Biochemist: The target is PurS, a phosphoribosylformylglycinamidine synthase subunit from Synechococcales: MPRYQARVLVHLRPSVLDPAGEATRSAASRLGVQGIERLRIGKAVELELEASDEADARQQVELLSDRLLANPVIENWTLELKLS

The starting antibody Fv, numbered sequentially along each chain, is: VH: QVQLVESGGGVVRPGRSLRLSCAASGFTFSIFYMNWVRQAPGKGLEWVAYITSDGSKKYYRDSVKGRFTISRDDSKNTLYLQMNSLRTEDTAVYYCARDPLVNPDFANSPDNQGVWGLGTTVTVSS VL: DIVMTQSPLSLSVTPGEPASISCRSSQSLRKTSIVTFLDWYLQKPGHSPQLLIYLISDRASGVPDRFSGSGSGTEYTLKISRVEAEDVGVYYCMQTTPKSVTFGQGTKLEIK

A model of the two together, with the target as the first chain:
């Protein structure tokens, strides 16, 4: 059965305050990195699964992302999927 | 308070149509997966359909595919079930149900609860 | 189609004694692994269902710690360490996949 690698990138929604992102942006400015208008920190969730095809793998990871991996009140996610 | 209220049930003849509505209140409707679940008199629970939070995907039990359509209108906080070509086997109480948020961030949250309405009765008989 | 088979279908328990309900998913003849969620619900007489256990073993908010869930693979168990009168009703296991949701037949728990 085909095996897939999935990367789910979970990000705070643009309207949600990101203190770690602001702290990181401020630190970058102190190091001389100027012109960063916005810096947002997220998480990458990497997993492997078996599925019959790419559409099946996508559906499984989407359910997992929406129900478990992301906090849907404050976060969005995107999915990158590759055949192993 | 968190509430789901179903409406639109009734008595109809086989082959006819009904549209069920479920009015949601007390929570952010747009972030939850929503379900229709039915229970025939004296029988167990039977899932009918669910719709993803953004409405992009809809899934149905095999016996209702092509006859029933689940939909949502987030601007009205309302879930719908359009039931066409009704059969006597569709006779049941129909529940609207909100999926719980199971992400660890909600371990102590009211959003970690599955929420069900009280149901609306559909009777399909000659 | 995934079939969820509960056992027993009916259970009569003396207050204070333990109870155990099992749920078995049909063995898959399919060649794919499926992301799935397993939950337990209680439907008290005259009420709509309420969530007890999600993710096999995690108690929903407000559920007493006398309820516990366990299992893996095709076999799952709900245990009540000390049955109380308020626990009467029908217990359902439920499996969610990306394409479908399936309930067990239900296990009716009564006090004897």
């Amino acid at each position: 059965m085909p095996r897939y690698q999935a990367r789910v990138l979970v990000h705070l929604r643009p309207s949600v305050l990101d203190p770690a992102g602001e702290a990181t942006r401020s630190a970058a400015s102190r190091l001389g990195v100027q012109g960063i208008e916005r810096l947002r920190i997220g998480k990458a969730v990497e997993l492997e699964l078996e599925a019959s095809d790419e559409a099946d793998a996508r559906q499984q990871v989407e359910l997992l992302s929406d129900r478990l991996l992301a906090n849907p009140v404050i976060e969005n996610w995107t999915l990158e999927l590759k055949l192993s | 308070q968190v509430q789901l209220v179903e409406s639109g049930g009734g008595v109809v003849r086989p082959g006819r149509s009904l549209r069920l509505s479920c009015a949601a209140s007390g929570f952010t409707f747009s972030i939850f997966y929503m379900n229709w679940v039915r229970q025939a008199p004296g029988k167990g629970l039977e899932w009918v359909a669910y719709i993803t939070s953004d409405g992009s995907k809809k899934y149905y039990r095999d016996s209702v595919k092509g006859r029933f359509t689940i939909s949502r209108d987030d601007s009205k906080n309302t879930l719908y079930l359009q039931m066409n070509s009704l059969r006597t086997e569709d006779t049941a109480v129909y529940y609207c149900a909100r999926d719980p948020l199971v992400n660890p961030d909600f371990a102590n949250s009211p959003d970690n609860q599955g929420v069900w309405g009280l149901g609306t009765t559909v009777t399909v008989s000659s | 189609d995934i079939v969820m088979t509960q056992s027993p279908l009916s259970l009569s328990v003396t207050p204070g004694e333990p109870a155990s309900i099992s749920c078995r998913s049909s063995q898959s003849l399919r060649k794919t692994s499926i992301v799935t969620f397993l939950d337990w619900y209680l439907q008290k007489p005259g009420h709509s269902p309420q969530l007890l256990i999600y993710l096999i073993s995690d108690r929903a908010s407000g559920v007493p710690d006398r309820f516990s869930g366990s299992g893996s693979g095709t076999e799952y168990t709900l245990k009540i360490s000390r049955v109380e009168a308020e626990d009467v009703g029908v217990y359902y296991c439920m499996q969610t996949t990306p394409k479908s949701v399936t309930f067990g037949q239900g296990t009716k728990l009564e006090i004897k």

Structural biologist: All structures and binding effects here are computed rather than measured, so they may be mistaken.

Biochemist: What does VH p.Val102Tyr do in CDR-H3?

Structural biologist: The valine rests against Arg67 in a target helix. The mutant ranks about the same and is not kept. Tyrosine preserves that contact and adds a main-chain hydrogen bond to Arg67, without evident benefit.

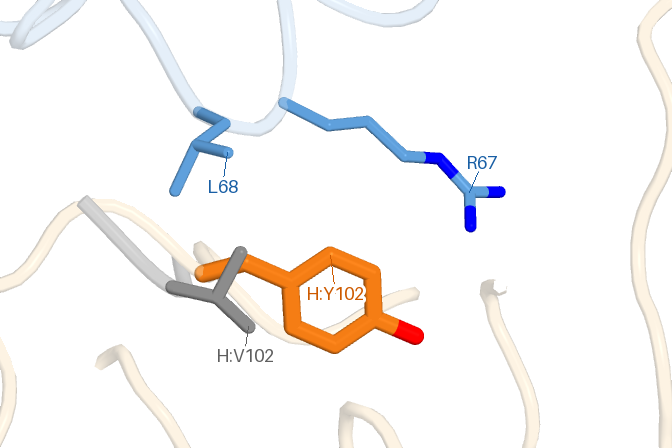
VH p.Val102Tyr beside target Arg67 and Leu68, with the old side chain gray, the new one orange and target residues blue. Dashes in these pictures mark polar contacts in a single prediction; the text counts only contacts that most of the models share.

Biochemist: What about VH p.Leu101Tyr with VL p.Val35Asn and p.Pro98Val?

Structural biologist: VH Leu101 touches target Pro72. Along the target helix, VL Val35 meets Gln60 and Leu64, while VL Pro98 meets Gln59, Gln60 and Leu63. The predicted loss is large. No reliable binding arrangement emerges, so disrupted helix packing is only a guess.

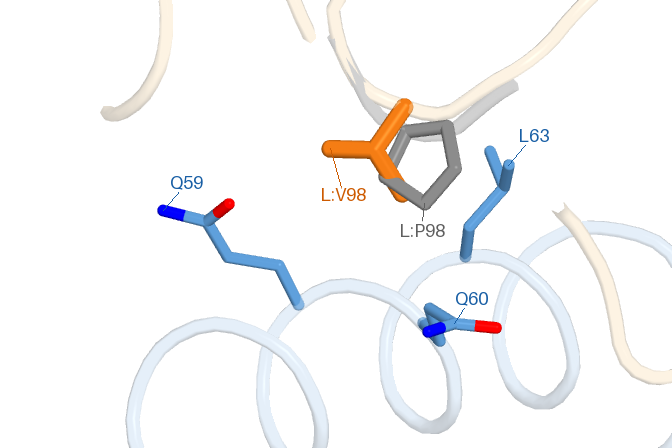
VL p.Pro98Val with target Gln59, Gln60 and Leu63.

Biochemist: And VH p.Leu101Tyr with VH p.Lys57Arg and p.Asp99Ser?

Structural biologist: Besides the leucine's contact, VH Lys57 and Asp99 form salt bridges with target Glu62 and Arg67, respectively. This mutant ranks better and becomes the current lead. The new arginine keeps the Glu62 bridge and reaches target Gln59, while tyrosine spreads across target Asp66, Arg67 and Pro72. Serine makes no lasting contact, but the VH Pro100 backbone now hydrogen-bonds to Arg67. Broader packing may outweigh the lost bridge, though no substitution earns individual credit.

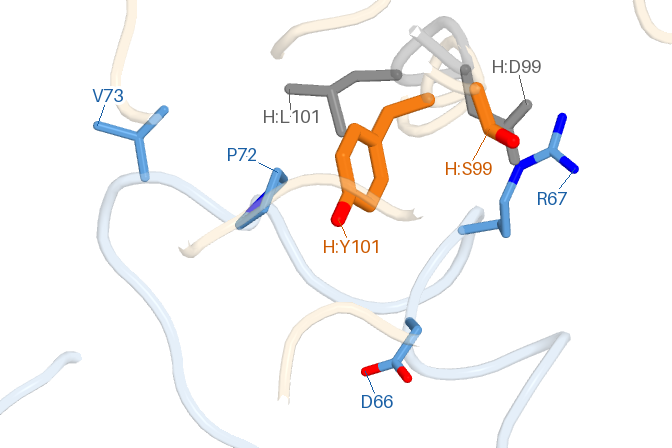
VH p.Leu101Tyr and p.Asp99Ser with target Asp66, Arg67, Pro72 and Val73.

Biochemist: How does VL p.Ile34Val fare in CDR-L1?

Structural biologist: The isoleucine only grazes target Gln60. Predicted binding is essentially unchanged, and the current lead stays. Valine's backbone hydrogen-bonds to Gln60, apparently adding little.

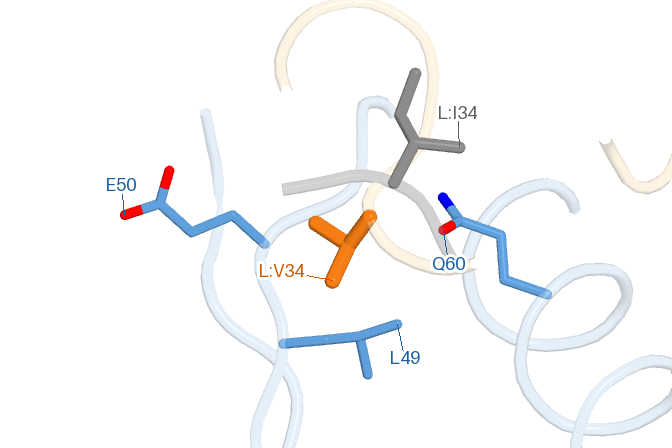
VL p.Ile34Val near target Leu49, Glu50 and Gln60.

Biochemist: And VH p.Tyr59Lys, in CDR-H2?

Structural biologist: The tyrosine lies against target Gln59 and hydrogen-bonds to it. Replacing it is expected to hurt. Lysine hardly reaches Gln59, and VH Arg57 shifts from that residue toward target Glu62 and Asp66. A flexible chain probably substitutes poorly for the ring and its hydroxyl.

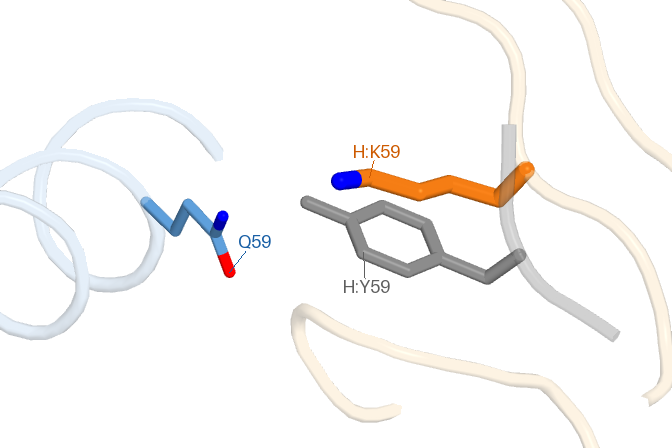
VH p.Tyr59Lys beside target Gln59.

Biochemist: Suppose we combine VH p.Met34Thr, p.Tyr101Ala and p.Phe106Trp?

Structural biologist: The methionine has no stable target contact, the tyrosine covers target Asp66, Arg67 and Pro72, and the phenylalanine meets Pro72 and Val73 in the target's loop. The mutant ranks worse. Its placement is uncertain; losing the tyrosine's broad surface is one possible cause.

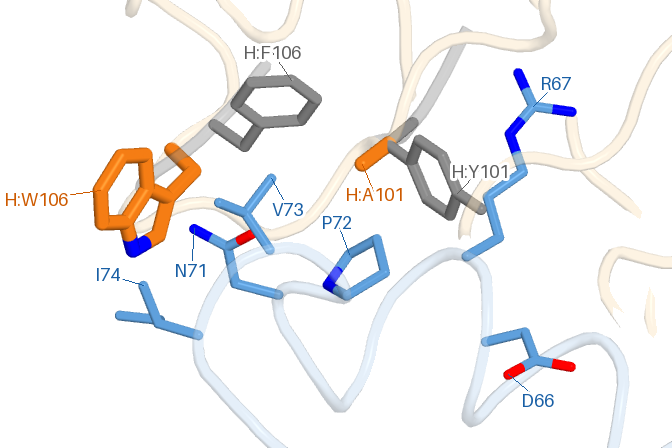
VH p.Phe106Trp and p.Tyr101Ala with target Asp66, Arg67, Pro72 and Val73.

Biochemist: What happens with VH p.Pro100Ser and p.Asn103Asp, plus VL p.Phe37Tyr?

Structural biologist: The proline's backbone bonds to target Arg67, the asparagine hydrogen-bonds to the target backbone at Arg67, Leu68 and Ala70, and the phenylalanine contacts target Leu63 and Arg67. This is expected to be a much weaker binder, with no dependable geometry. Aspartate's side chain cannot donate hydrogen bonds as asparagine's does, which might contribute.

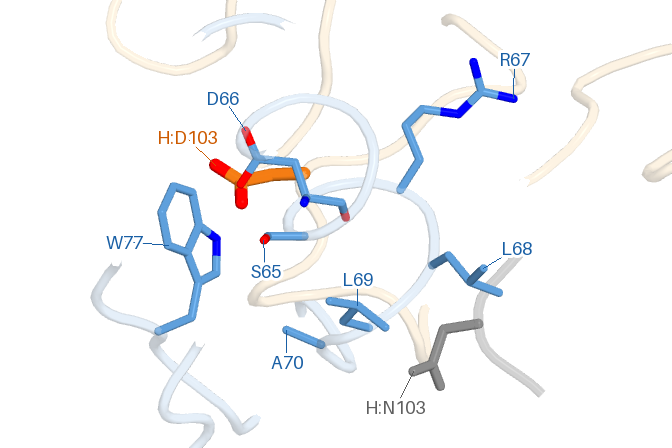
VH p.Asn103Asp, overlaid on the current lead's pose, near target Arg67, Leu68, Leu69 and Ala70.

Biochemist: How about VH p.Arg57Gly and p.Phe106Trp with VL p.Ser33Gly?

Structural biologist: The arginine engages target Gln59 and Glu62, the phenylalanine sits on target Pro72 and Val73, and the serine brushes target Gln60. The combination ranks far worse. Its contacts cannot be assigned, although glycine necessarily gives up the arginine's salt bridge.

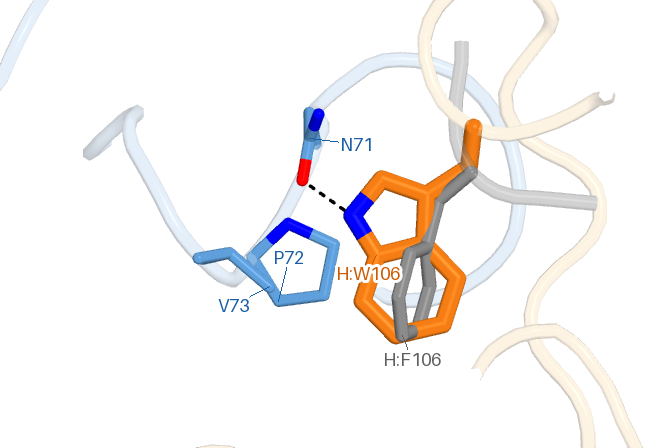
VH p.Phe106Trp near target Asn71, Pro72 and Val73.

Biochemist: And VH p.Arg57His and p.Tyr101Asn with VL p.Thr96Trp?

Structural biologist: The arginine pairs with target Glu62, the tyrosine spans the target's helix and loop, and the threonine skims target Leu63 and Arg67. Together the substitutions give a predicted loss. No trustworthy structure results, but shortening two contacting side chains could be responsible.

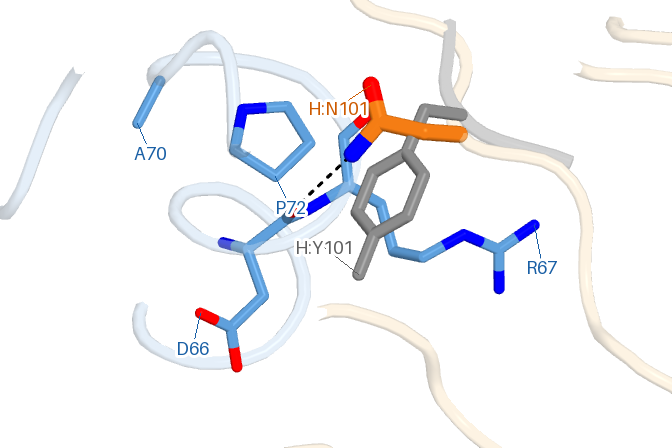
VH p.Tyr101Asn with target Asp66, Arg67, Ala70 and Pro72.

Biochemist: Within CDR-H3, what do VH p.Tyr101Pro, p.Val102Asp and p.Ala107Arg do?

Structural biologist: The tyrosine and valine both lean on target Arg67, the valine also touches target Leu68, and the alanine has no persistent contact. These changes are expected to hurt badly. The complex is too uncertain to interpret, though proline could distort the loop and aspartate replaces a nonpolar surface with charge.

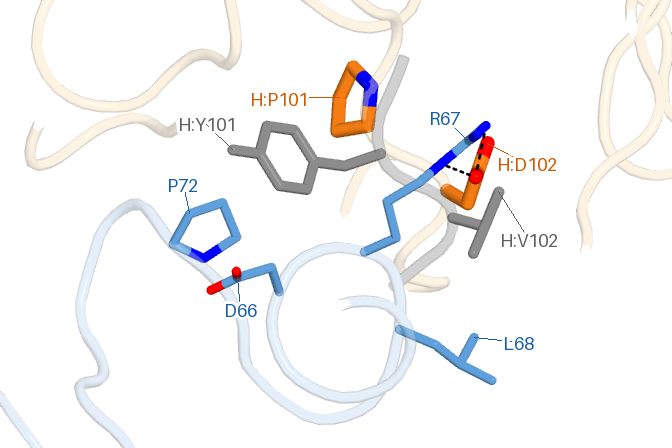
VH p.Val102Asp and p.Tyr101Pro with target Asp66, Arg67, Leu68 and Pro72.

Biochemist: What about VL p.Thr32Ile alone?

Structural biologist: This CDR-L1 threonine makes no sustained target contact. The ranking hardly moves, so the current lead stands. Isoleucine finds no partner either, which probably explains it.

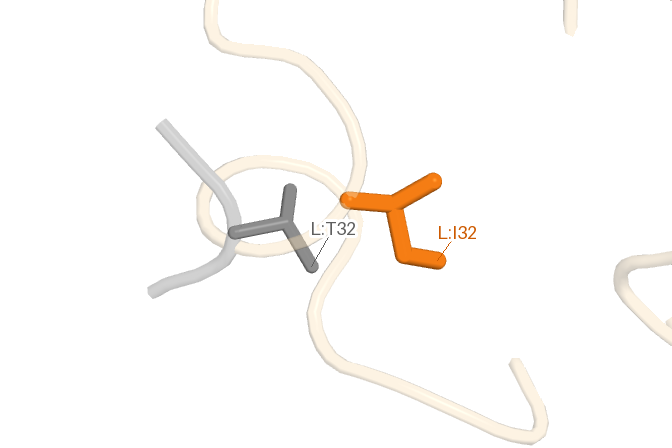
VL p.Thr32Ile, with no target residue close enough to draw.

Biochemist: And VH p.Val102Phe together with VL p.Thr32Ile and p.Ile34Val?

Structural biologist: VH Val102 contacts target Arg67 and Leu68, VL Thr32 has no steady partner, and VL Ile34 grazes target Gln60. The predicted gain is large, and all three enter the current lead. Phenylalanine keeps the valine's contacts, VL Val34 adds a backbone bond to Gln60, and VL Ile32 stays unengaged. In CDR-H1, VH Ile31 gains target Val73 and VH Tyr33 gains Arg67, while VH Asn103 loses some contacts.

Both VL substitutions are neutral alone, which points to phenylalanine, although they could act jointly. Tyrosine at that position is neutral in the starting design, so a ring alone seems insufficient; its hydroxyl or the different neighbours may matter.

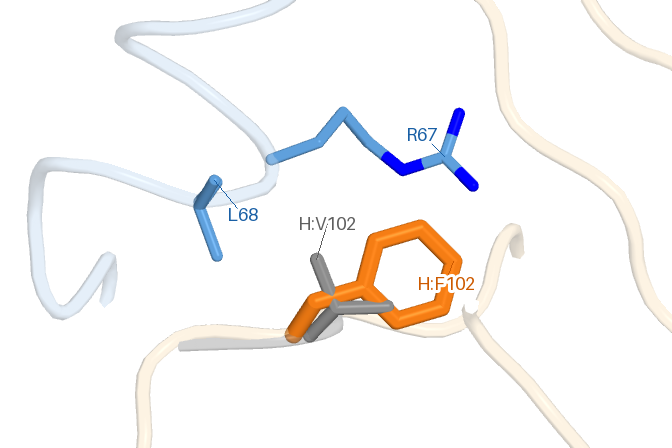
VH p.Val102Phe beside target Arg67 and Leu68.

Biochemist: What does the reversion VH p.Arg57Lys do?

Structural biologist: The arginine bridges to target Glu62 and lies along target Gln59. With lysine, the design is expected to be a weaker binder. The bridge survives, but the Gln59 packing disappears, as does VH Tyr59's hydrogen bond to it. Arginine's flat guanidinium group therefore seems to offer more than charge.

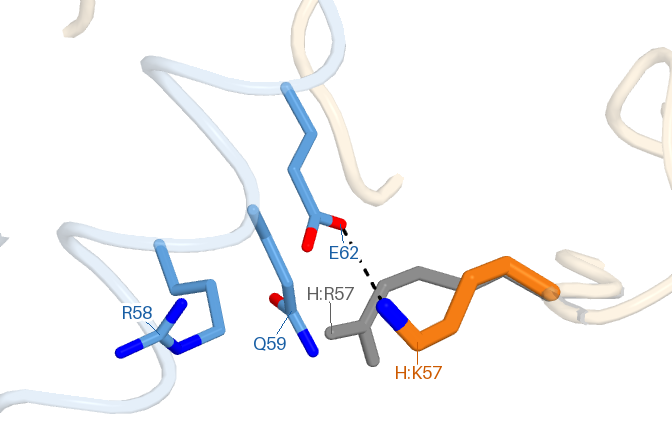
VH p.Arg57Lys with target Arg58, Gln59 and Glu62.

Biochemist: How does VL p.Thr96Gln fare in CDR-L3?

Structural biologist: The threonine scarcely reaches target Leu63 and Arg67. This substitution is expected to help and joins the current lead. Glutamine packs against Leu63 and hydrogen-bonds to Arg67, probably because its longer side chain carries an amide across the gap.

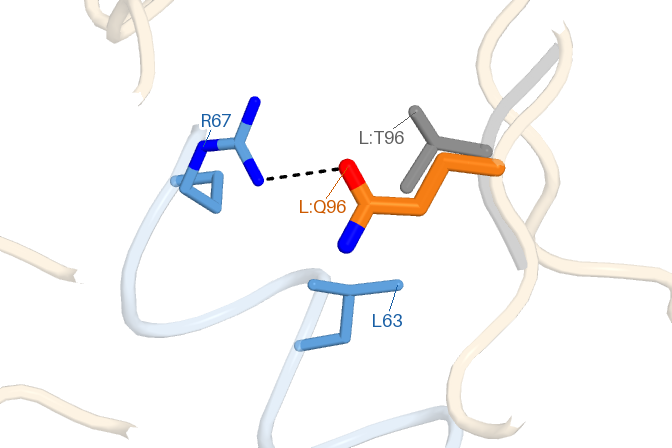
VL p.Thr96Gln beside target Leu63 and Arg67.

Biochemist: What about VH p.Arg57His with VL p.Val35Gly and p.Pro98Ser?

Structural biologist: The arginine holds target Gln59 and Glu62, while the valine and proline together cover target Gln59, Gln60, Leu63 and Leu64. The mutant ranks far worse. Histidine forms no salt bridge, glycine only skims the helix, and serine loses Gln60. Both reduced charge pairing and thinner nonpolar packing plausibly contribute.

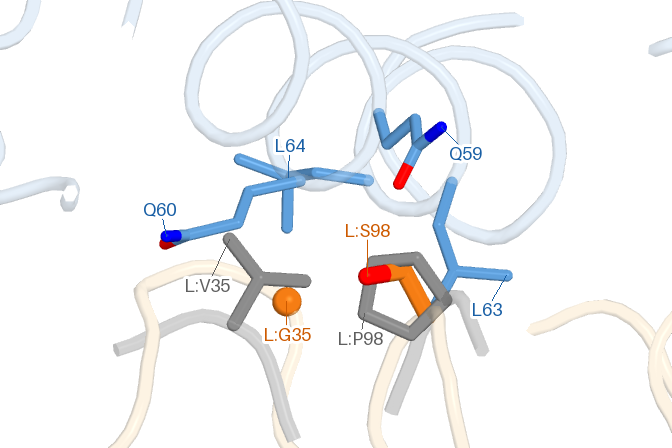
VL p.Pro98Ser and p.Val35Gly with target Gln59, Gln60, Leu63 and Leu64.

Biochemist: And VH p.Phe102Ser?

Structural biologist: The phenylalanine presses against target Arg67 and shares a main-chain hydrogen bond with it. Serine brings a large predicted loss. That bond remains but the packing goes, VH Tyr33 also loses Arg67, and VL Ser33 and Val35 lose hydrogen bonds to target Gln60. The ring likely steadies the wider interface.

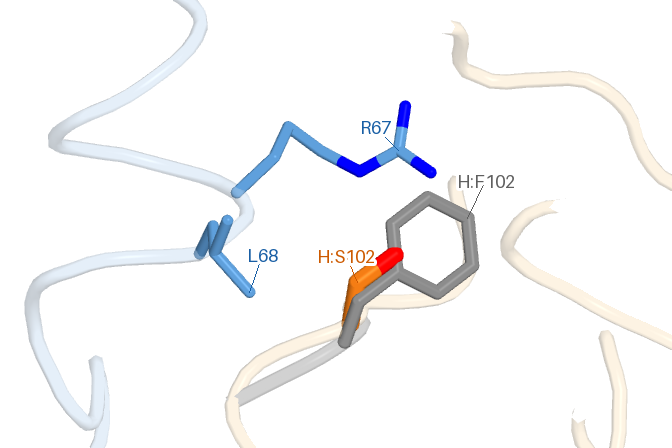
VH p.Phe102Ser beside target Arg67 and Leu68.

Biochemist: Which design is best overall?

Structural biologist: The one carrying VH p.Lys57Arg, p.Asp99Ser, p.Leu101Tyr and p.Val102Phe, with VL p.Thr32Ile, p.Ile34Val and p.Thr96Gln. It ranks far better than the start, with a confidently predicted interface. Its sequence is: VH: QVQLVESGGGVVRPGRSLRLSCAASGFTFSIFYMNWVRQAPGKGLEWVAYITSDGSRKYYRDSVKGRFTISRDDSKNTLYLQMNSLRTEDTAVYYCARSPYFNPDFANSPDNQGVWGLGTTVTVSS VL: DIVMTQSPLSLSVTPGEPASISCRSSQSLRKISVVTFLDWYLQKPGHSPQLLIYLISDRASGVPDRFSGSGSGTEYTLKISRVEAEDVGVYYCMQQTPKSVTFGQGTKLEIK

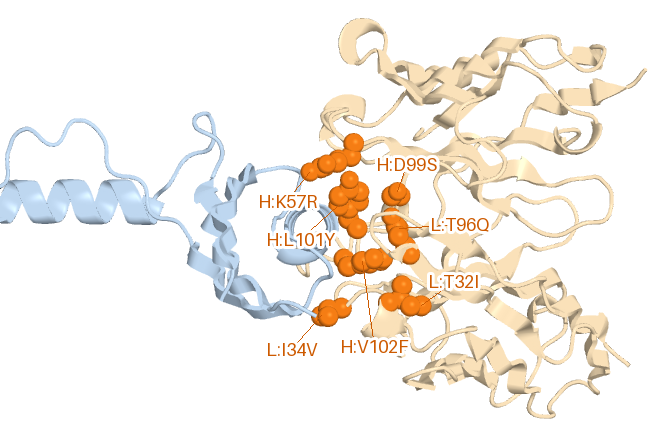
The whole final complex, with the target pale blue, the binder pale orange and side chains that differ from the start as orange spheres.

Biochemist: So what does this target want from a binder?

Structural biologist: The predictions favor surrounding target Arg67 with packing and hydrogen bonds: phenylalanine at VH 102, glutamine at VL 96 and, on evidence from combined substitutions, tyrosine at VH 101. A salt bridge to Arg67 appears dispensable. At target Gln59 and Glu62, they favor VH Arg57 and Tyr59, with lysine ranking worse at either position.

They argue against serine at VH 102. More tentatively, since these changes come only in groups, they disfavor shrinking VH Tyr101, replacing the backbone-binding amide of VH Asn103, enlarging VH Phe106, or giving up the compact nonpolar VL Val35 and Pro98 over the target's Leu63 and Leu64.